The nanobody in this study covered a mixed surface on a bacterial polymerase beta nucleotidyltransferase domain-containing protein: exposed aromatic and aliphatic side chains on helices, acidic residues on strands, and arginines in nearby loops. All structures and outcomes here were computed, and none was tested by experiment.

Target sequence: MDIQTIKQKTTPLFQRYNVRKAALFGSVARGETQTGSDIDILVEMGKGRAFDFFSLQEELAERFGRRVDLVEYVALRPELKDSILADAVTVYESKP

Starting nanobody (VHH) sequence: QVKLQQSGGGLVQPGGSLRLSCAASESIDDVYIMGWYRQAPGNQRELVATIFGRGNTDYADSVKGRFTISRDNAKNTVYLQMNNLEPGDTAVYYCNLRILRPPYRREEYWGQGTQVTVSS

The predicted pose of the binder on its target:
């Protein structure tokens, strides 16, 4: 599954949930996907309820037919932040 | 492996209160999502309360204003304070912790479940 297909599948959900930005990281971002591998997504949630995080994760998993693990940018520990962001591939940013 | 030991449930009359505890066998400083779920017979498990590592919380509409999730990192424990209990709150309650470990190993742990029964 290529990056453009991922963008097409995810953009309507990111818009619905007021996501500010999102990026792929981990094996999908490096193009190292195997059948059944989790899809790791960094997300900056916008205005909304904290429960929206779980609803978004479930809907993304349904769209991909695979487990999706969302991680908020603010949850990245400082010692790992630079290495993860170096490999991350942005797939969504909301308009200002 | 993190083990989660739950306590604090039981039988209570409507309008009563209970505090559920979920003690972790390791530090919870690195826990990025904590949650309480419940499951009544014949229903799917539902999220009723969550707290993120950065401190934001949310609750299911059916419990908002009555339940409070909290944590005490010094005791490696997550709590659910349940006030003004109703018969519809009768369920087995489960705590859930999600941990991010270097180099990005995501780990998820569940408590054993605690029965809460609200009846006249």
């Amino acid at each position: 599954m290529d990056i453009q297909t991922i963008k097409q599948k995810t953009t309507p959900l990111f818009q619905r949930y007021n996501v500010r930005k999102a990026a792929l990281f981990g094996s999908v971002a490096r193009g190292e996907t195997q059948t059944g591998s989790d899809i790791d997504i960094l997300v900056e949630m916008g205005k909304g309820r904290a429960f929206d995080f779980f609803s978004l994760q479930e809907e993304l998993a349904e769209r991909f037919g695979r487990r999706v693990d969302l991680v908020e940018y603010v949850a990245l520990r400082p010692e790992l932040k630079d290495s993860i962001l170096a490999d991350a591939v942005t797939v969504y940013e909301s308009k200002p | 492996q993190v083990k989660l030991q739950q306590s604090g449930g039981g039988l209570v009359q409507p309008g009563g209160s209970l505090r559920l505890s979920c003690a972790a066998s390791e530090s919870i400083d690195d826990v990025y999502i904590m949650g309480w779920y419940r499951q009544a017979p014949g229903n799917q498990r539902e999220l009723v309360a969550t707290i993120f590592g950065r401190g934001n919380t949310d609750y299911a509409d059916s419990v908002k204003g009555r339940f409070t999730i909290s944590r005490d990192n010094a005791k490696n424990t997550v709590y659910l304070q349940m006030n003004n209990l109703e018969p519809g709150d009768t369920a087995v309650y489960y705590c859930n912790l999600r941990i991010l470990r270097p180099p990005y190993r995501r780990e998820e742990y569940w408590g054993q479940g605690t029965q809460v029964t609200v009846s006249s």

Residues are numbered sequentially along each chain, without an antibody numbering scheme. Every substitution was made in the binder, and each design was compared with the incumbent, the best design up to that point.

## Design 1: Y32F/D58E

The binder's Tyr32, in CDR1, rested against target Ala75. Asp58, in CDR2, formed a salt bridge with target Arg49 and hydrogen-bonded to the backbone of Ala50 and Phe51.

The predicted interaction with the target was greatly weakened, and no reliable binding mode emerged. Glutamate keeps the charge but reaches farther, which may have spoiled the backbone hydrogen bonds. The lost tyrosine hydroxyl could also have mattered.

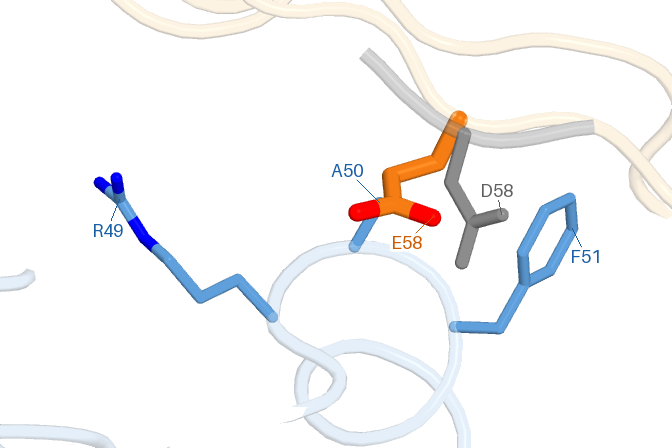
D58E beside target Arg49, Ala50 and Phe51, with the old side chain gray, the new one orange and target residues blue. Here and below, any dashes link polar atoms that lie close in one sampled model; the text follows the consensus of the predictions, so the two can differ.

## Design 2: D58W/R98N

Asp58, the partner of target Arg49, became tryptophan. Arg98 in CDR3, which lay against target Phe54, became asparagine.

In silico, affinity fell far below the incumbent's, and the binder could not be placed with confidence. Tryptophan cannot mimic a small carboxylate, and asparagine may have been too short to reach the phenylalanine ring.

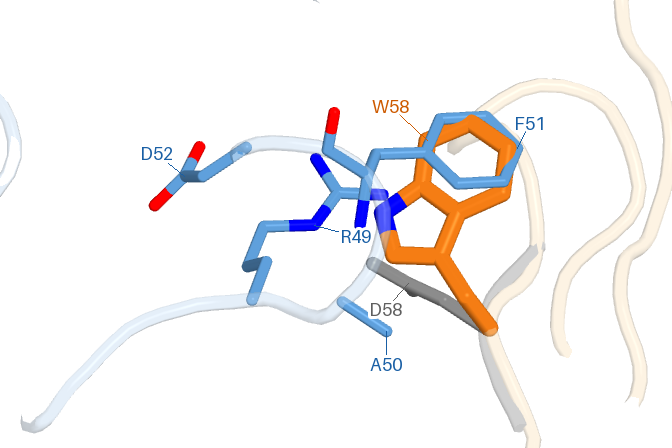
D58W laid onto the incumbent's pose, near target Arg49, Ala50, Phe51 and Asp52.

## Design 3: F52I/D58R

Both substitutions fell in CDR2, where Phe52 touched target Ala50, Phe53, Phe54 and Glu72, and Asp58 paired with target Arg49.

The pair probably left the binder holding the target far less tightly. The model settled on no convincing arrangement. Plausibly, one arginine repelled the other, while isoleucine covered less of the aromatic patch.

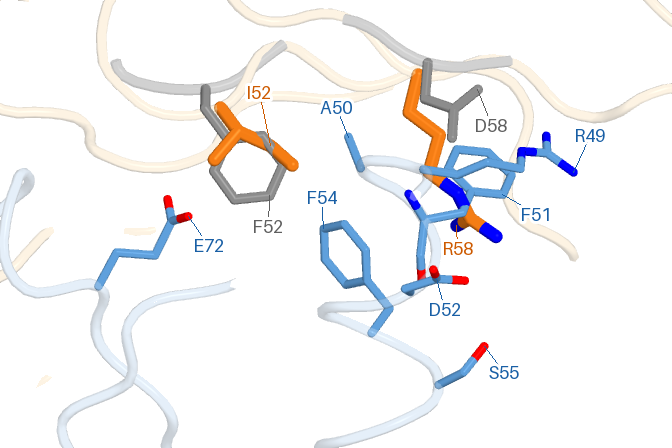
F52I/D58R laid onto the incumbent's pose, among target Arg49, Ala50, Phe51, Asp52, Phe54, Ser55 and Glu72.

## Design 4: D58N/Y104Q

Asp58 kept its shape but lost the charge that faced target Arg49. Tyr104 in CDR3, nestled against target Phe25 and Ile84, became glutamine.

With these substitutions, the complex was expected to be much less stable, and its geometry was uncertain. Losing a salt bridge or putting an amide on a hydrophobic patch could each explain this.

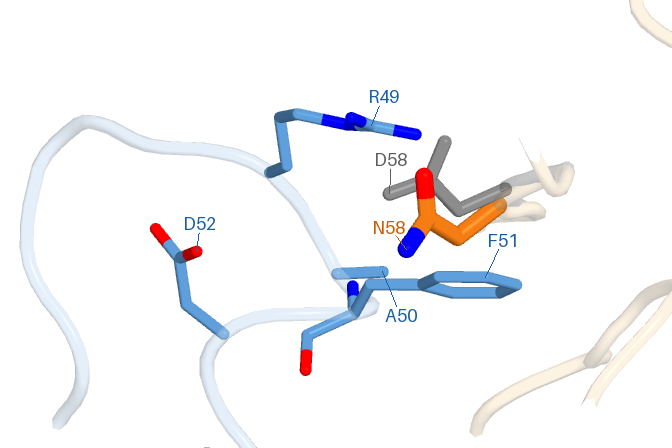
D58N laid onto the incumbent's pose, near target Arg49, Ala50, Phe51 and Asp52.

## Design 5: T50M/Y104M

Methionine replaced both Thr50, which sat in CDR2 against target Phe51 and Phe54, and Tyr104, the neighbor of target Phe25 and Ile84.

The modelled interaction was weakened. Both methionines kept the old contacts, and Met50 also reached target Ala50, but the binder's Phe52 lost touch with target Phe54. The longer side chain at 50 may have crowded its neighbor, and Met104 offered no flat ring for packing.

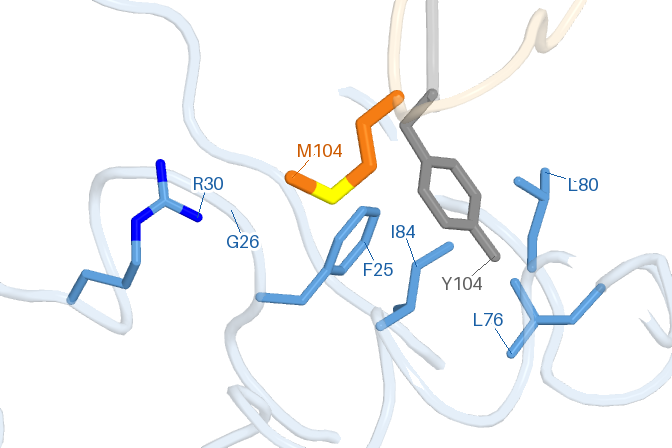
Y104M among target Phe25, Gly26, Arg30, Leu76, Leu80 and Ile84.

## Design 6: Y59H/Y104W

Tyr59 in CDR2 hydrogen-bonded through its backbone to target Arg49, while Tyr104 leaned on target Phe25 and Ile84.

Computed affinity declined sharply relative to the incumbent, with no trustworthy pose. Histidine could in principle have kept a backbone bond, so the tryptophan may have been too bulky, or Tyr59 may have supported CDR2.

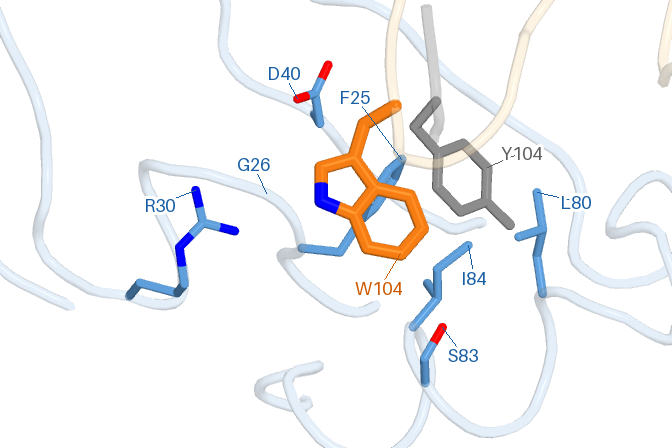
Y104W laid onto the incumbent's pose, among target Phe25, Gly26, Arg30, Asp40, Leu80, Ser83 and Ile84.

## Design 7: T50V/R106H

Thr50 lay against target Phe51 and Phe54. Arg106, in CDR3, formed salt bridges with target Asp38, Asp40 and Asp69.

This pair probably made the binder grip more tightly, and the design became the incumbent. Val50 kept both phenylalanine contacts, and His106 packed against target Asp69 and Val71. The arginine's salt bridges disappeared, as did one between binder Asp30 and target Arg77, and binder Phe52 left target Glu72.

Valine replaces threonine's hydroxyl with a methyl group, which likely suited the aromatic surroundings. Exposed salt bridges often contribute little, because their charges must give up water to form them.

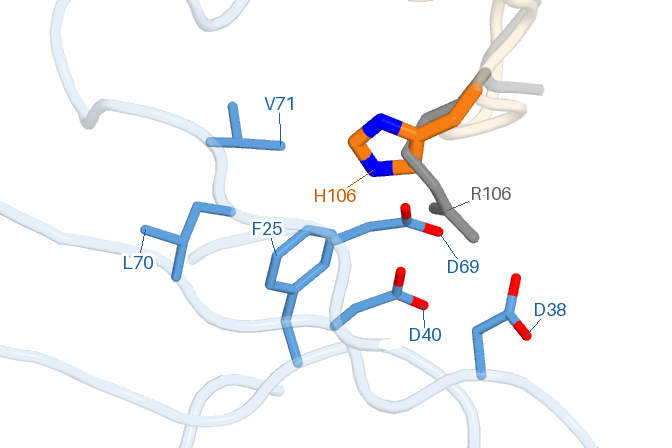
R106H beside target Phe25, Asp38, Asp40, Asp69, Leu70 and Val71.

## Design 8: D58T/P103A

With T50V/R106H carried forward, Asp58 still held target Arg49 and the adjoining backbone. Pro103 in CDR3 only grazed target Leu80 and Ile84.

The complex was predicted to be far less stable, and no dependable pose was found. Threonine cannot form a salt bridge, and removing the proline may have loosened CDR3.

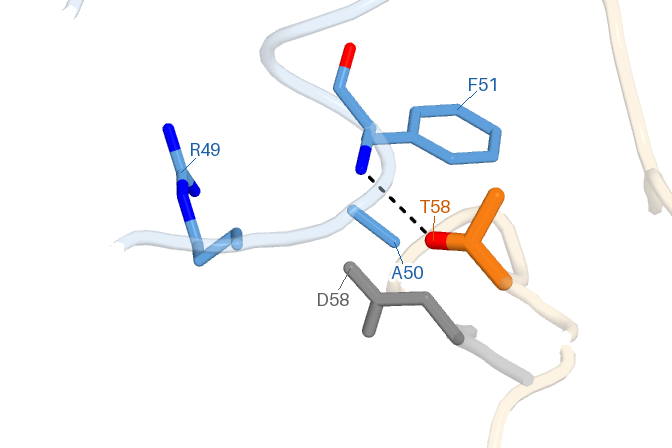
D58T beside target Arg49, Ala50 and Phe51.

## Design 9: P102K/Y104F

In CDR3, Pro102 touched target Arg77 and Leu80, and Tyr104 touched target Phe25, Gly26 and Ile84.

The predicted interaction was preserved at about the same strength, so the incumbent stayed. Lys102 lay along target Glu79 and Leu80, and Phe104 met target Phe25, Val71 and Ile84. New hydrogen bonds joined the backbone of binder Leu100 to target Arg77, and binder His106 to target Asp69. The hydroxyl at 104 seemed dispensable here, and extra contacts brought no clear gain.

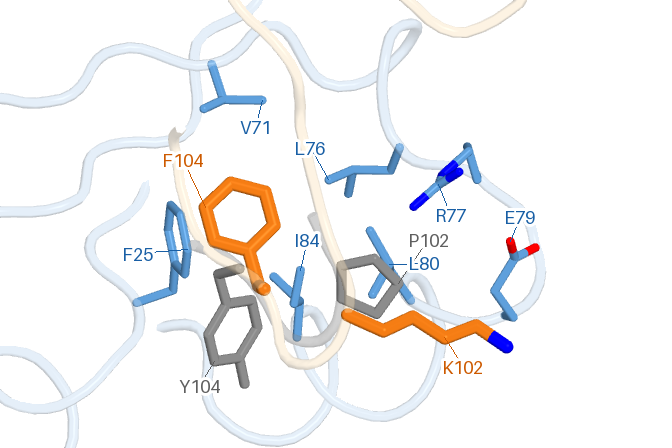
P102K/Y104F among target Phe25, Val71, Leu76, Arg77, Glu79, Leu80 and Ile84.

## Design 10: F52E/D58I

Phe52, packed against target Ala50, Phe53 and Phe54, became acidic. Asp58, paired with target Arg49, became hydrophobic.

In silico, affinity dropped steeply, and the binder's placement was unresolved. Both sites were probably mismatched, with a charge against aromatic rings and a hydrocarbon against groups needing polar partners.

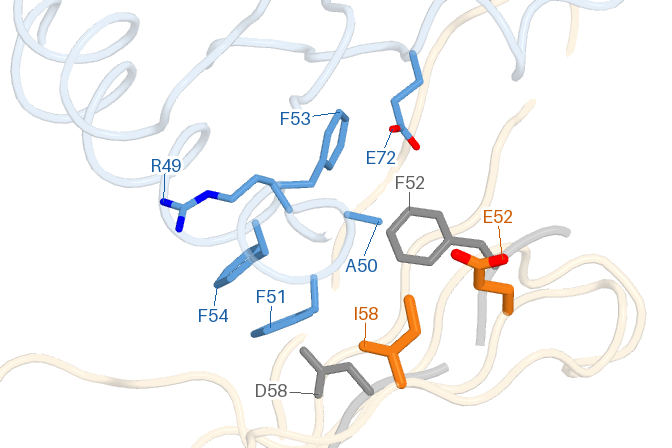
F52E/D58I among target Arg49, Ala50, Phe51, Phe53, Phe54 and Glu72.

## Design 11: I33K/D58Y

Ile33 in CDR1 covered target Phe53 and Phe54, while Asp58 engaged target Arg49, Ala50 and Phe51.

The variant was likely to bind far less tightly, and it docked differently. Lys33 now bonded to target Gln57, Asp69 and the backbone of Leu70. Tyr58 packed on target Phe51, Phe53 and Phe54 and hydrogen-bonded to Glu72. These new contacts apparently could not make up for the original ones.

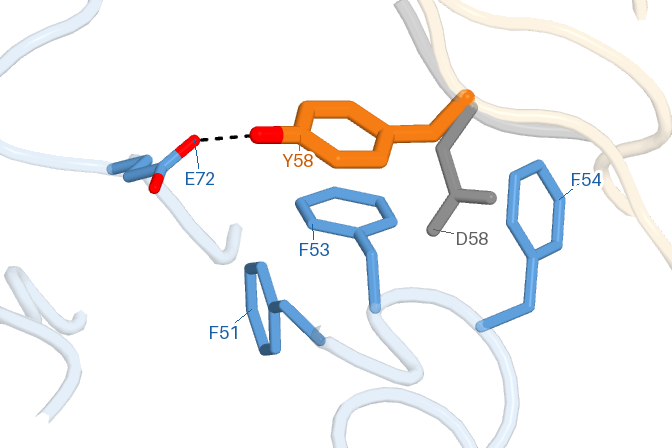
D58Y with the incumbent laid onto the variant's pose, near target Phe51, Phe53, Phe54 and Glu72.

## Design 12: N56V/T57I

Asn56 and Thr57, neighbors in CDR2, each only brushed target Ala50.

With both replaced, the modelled complex was more stable, and this design became the incumbent. Val56 still only skimmed target Ala50, and Ile57 made no lasting contact. Elsewhere, binder Glu108 gained a salt bridge with target Arg67, and binder Phe52 moved off target Ala50.

The local contacts did not explain the gain. Valine and isoleucine favor extended backbones, so they may have steadied CDR2.

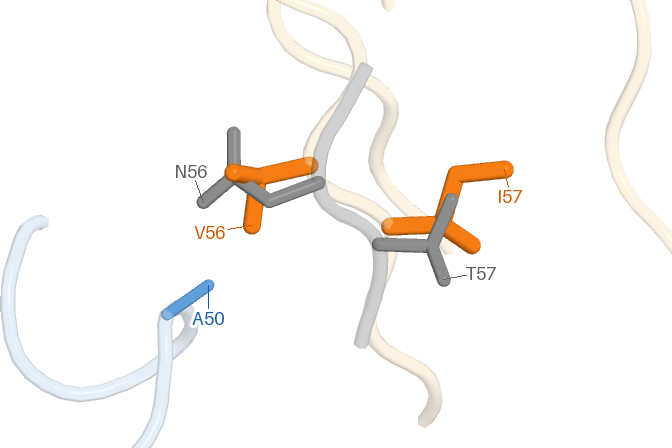
N56V/T57I near target Ala50.

## Design 13: R54E/H106T

In the new incumbent, Arg54 of CDR2 formed a salt bridge with target Glu72, and His106 rested on target Asp69 and Val71.

The computed interaction was greatly weakened. Glu54 found no stable partner, and Thr106 scarcely reached the target. Binder Tyr32 also lost its hold on target Phe53, Val71 and the Glu72 backbone. New contacts from binder Asp30 and Tyr104, to target Arg77 and Ser83 respectively, did not compensate. Repulsion at 54 and reduced packing at 106 were both plausible causes.

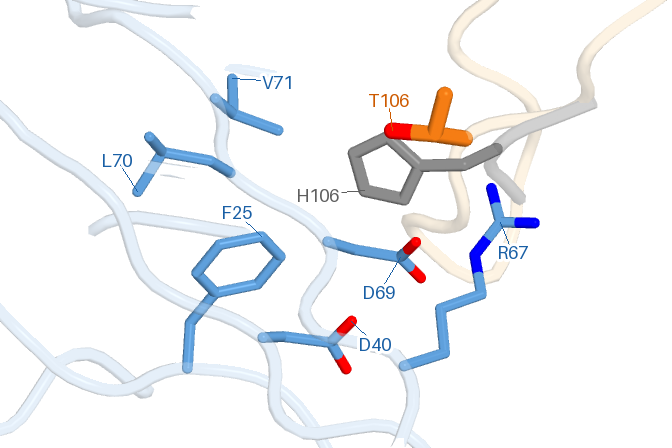
H106T among target Phe25, Asp40, Arg67, Asp69, Leu70 and Val71.

## Design 14: R54K/Y104R

Arg54, bridged to target Glu72, became lysine. Tyr104, set against target Phe25 and Ile84, became arginine.

Predicted affinity fell well below the incumbent's, by a large margin. Lys54 touched target Val74 but formed no salt bridge, Arg104 made no persistent contact, and binder His106 lost target Val71. Positive charge alone seemed insufficient at 54, and poorly suited to the hydrophobic site at 104.

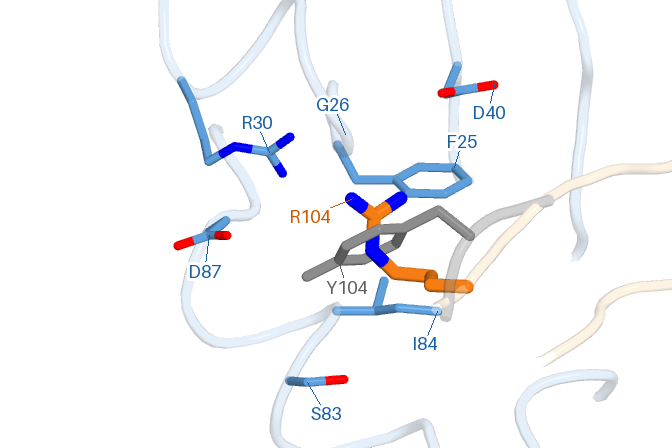
Y104R among target Phe25, Gly26, Arg30, Asp40, Ser83, Ile84 and Asp87.

## Design 15: V50T/H106R

This design restored two starting residues. Val50 had been touching target Phe51 and Phe54, and His106 target Asp69 and Val71.

The reversion probably left the binder attached less tightly. Thr50 kept the same partners, and Arg106 regained salt bridges with target Asp40 and Asp69. However, binder Tyr32 lost a hydrogen bond to target Glu72, and binder Leu100 lost target Val71. This supported the valine and histidine as a pair, without showing which mattered more.

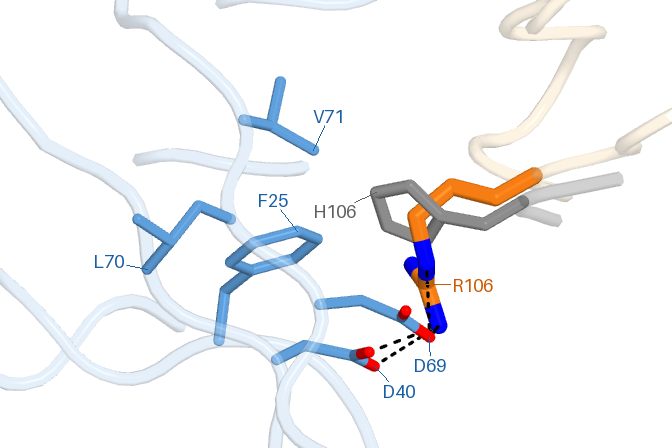
H106R beside target Phe25, Asp40, Asp69, Leu70 and Val71.

## Design 16: V50M/E108D

Val50 packed against target Phe51 and Phe54, and Glu108 in CDR3 paired with target Arg67.

With these substitutions, the complex was expected to be much less stable. Met50 kept both phenylalanine contacts, but the shorter Asp108 hardly reached the arginine. Binder Phe52 regained target Ala50, while framework Ala60 lost target Phe51. As in design 5, methionine may have disturbed the packing around it, compounded here by the lost salt bridge.

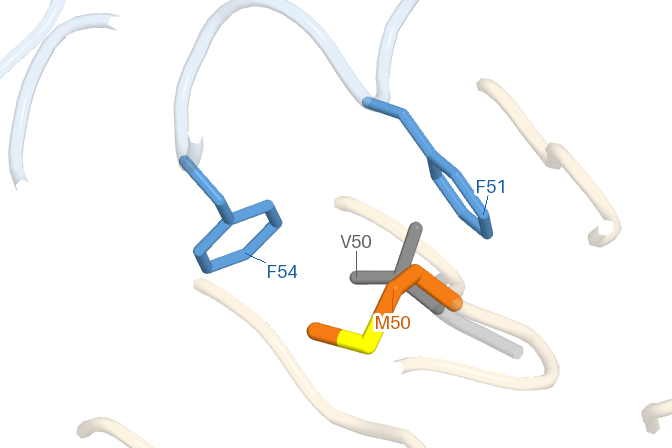
V50M against target Phe51 and Phe54.

## What the target wants

The best design overall was design 12, carrying T50V/N56V/T57I/R106H. Its predicted binding was far better than that of the starting nanobody, and its interface was modelled with confidence.

Final sequence: QVKLQQSGGGLVQPGGSLRLSCAASESIDDVYIMGWYRQAPGNQRELVAVIFGRGVIDYADSVKGRFTISRDNAKNTVYLQMNNLEPGDTAVYYCNLRILRPPYRHEEYWGQGTQVTVSS

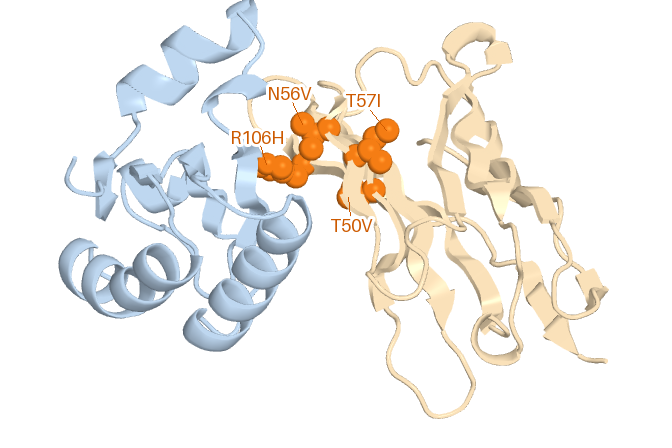
The final complex, with the target pale blue, the binder pale orange and the side chains that differ from the start as orange spheres.

The predictions favored hydrophobic cover for target Phe51, Phe53 and Phe54, supplied by the binder's Ile33, Leu47, Phe52 and a compact valine at 50. They also favored tyrosine or phenylalanine at binder position 104, against target Phe25 and Ile84, and histidine at 106, beside target Asp69 and Val71. Valine and isoleucine at 56 and 57 helped as a pair, perhaps indirectly.

Among polar positions, the models most consistently favored the binder's Asp58, which engaged target Arg49 and the adjacent backbone. Every design that replaced it fared far worse, though each carried a second substitution. The preferred interface also matched binder Asp61 with target Arg49, binder Arg54 and Tyr32 with target Glu72, and binder Glu108 with target Arg67.

The predictions argued against charges at binder positions 33, 52 and 104, methionine at 50, and even conservative swaps in the salt bridges at 54, 58 and 108. Because substitutions always came in pairs, each of these preferences remains an inference.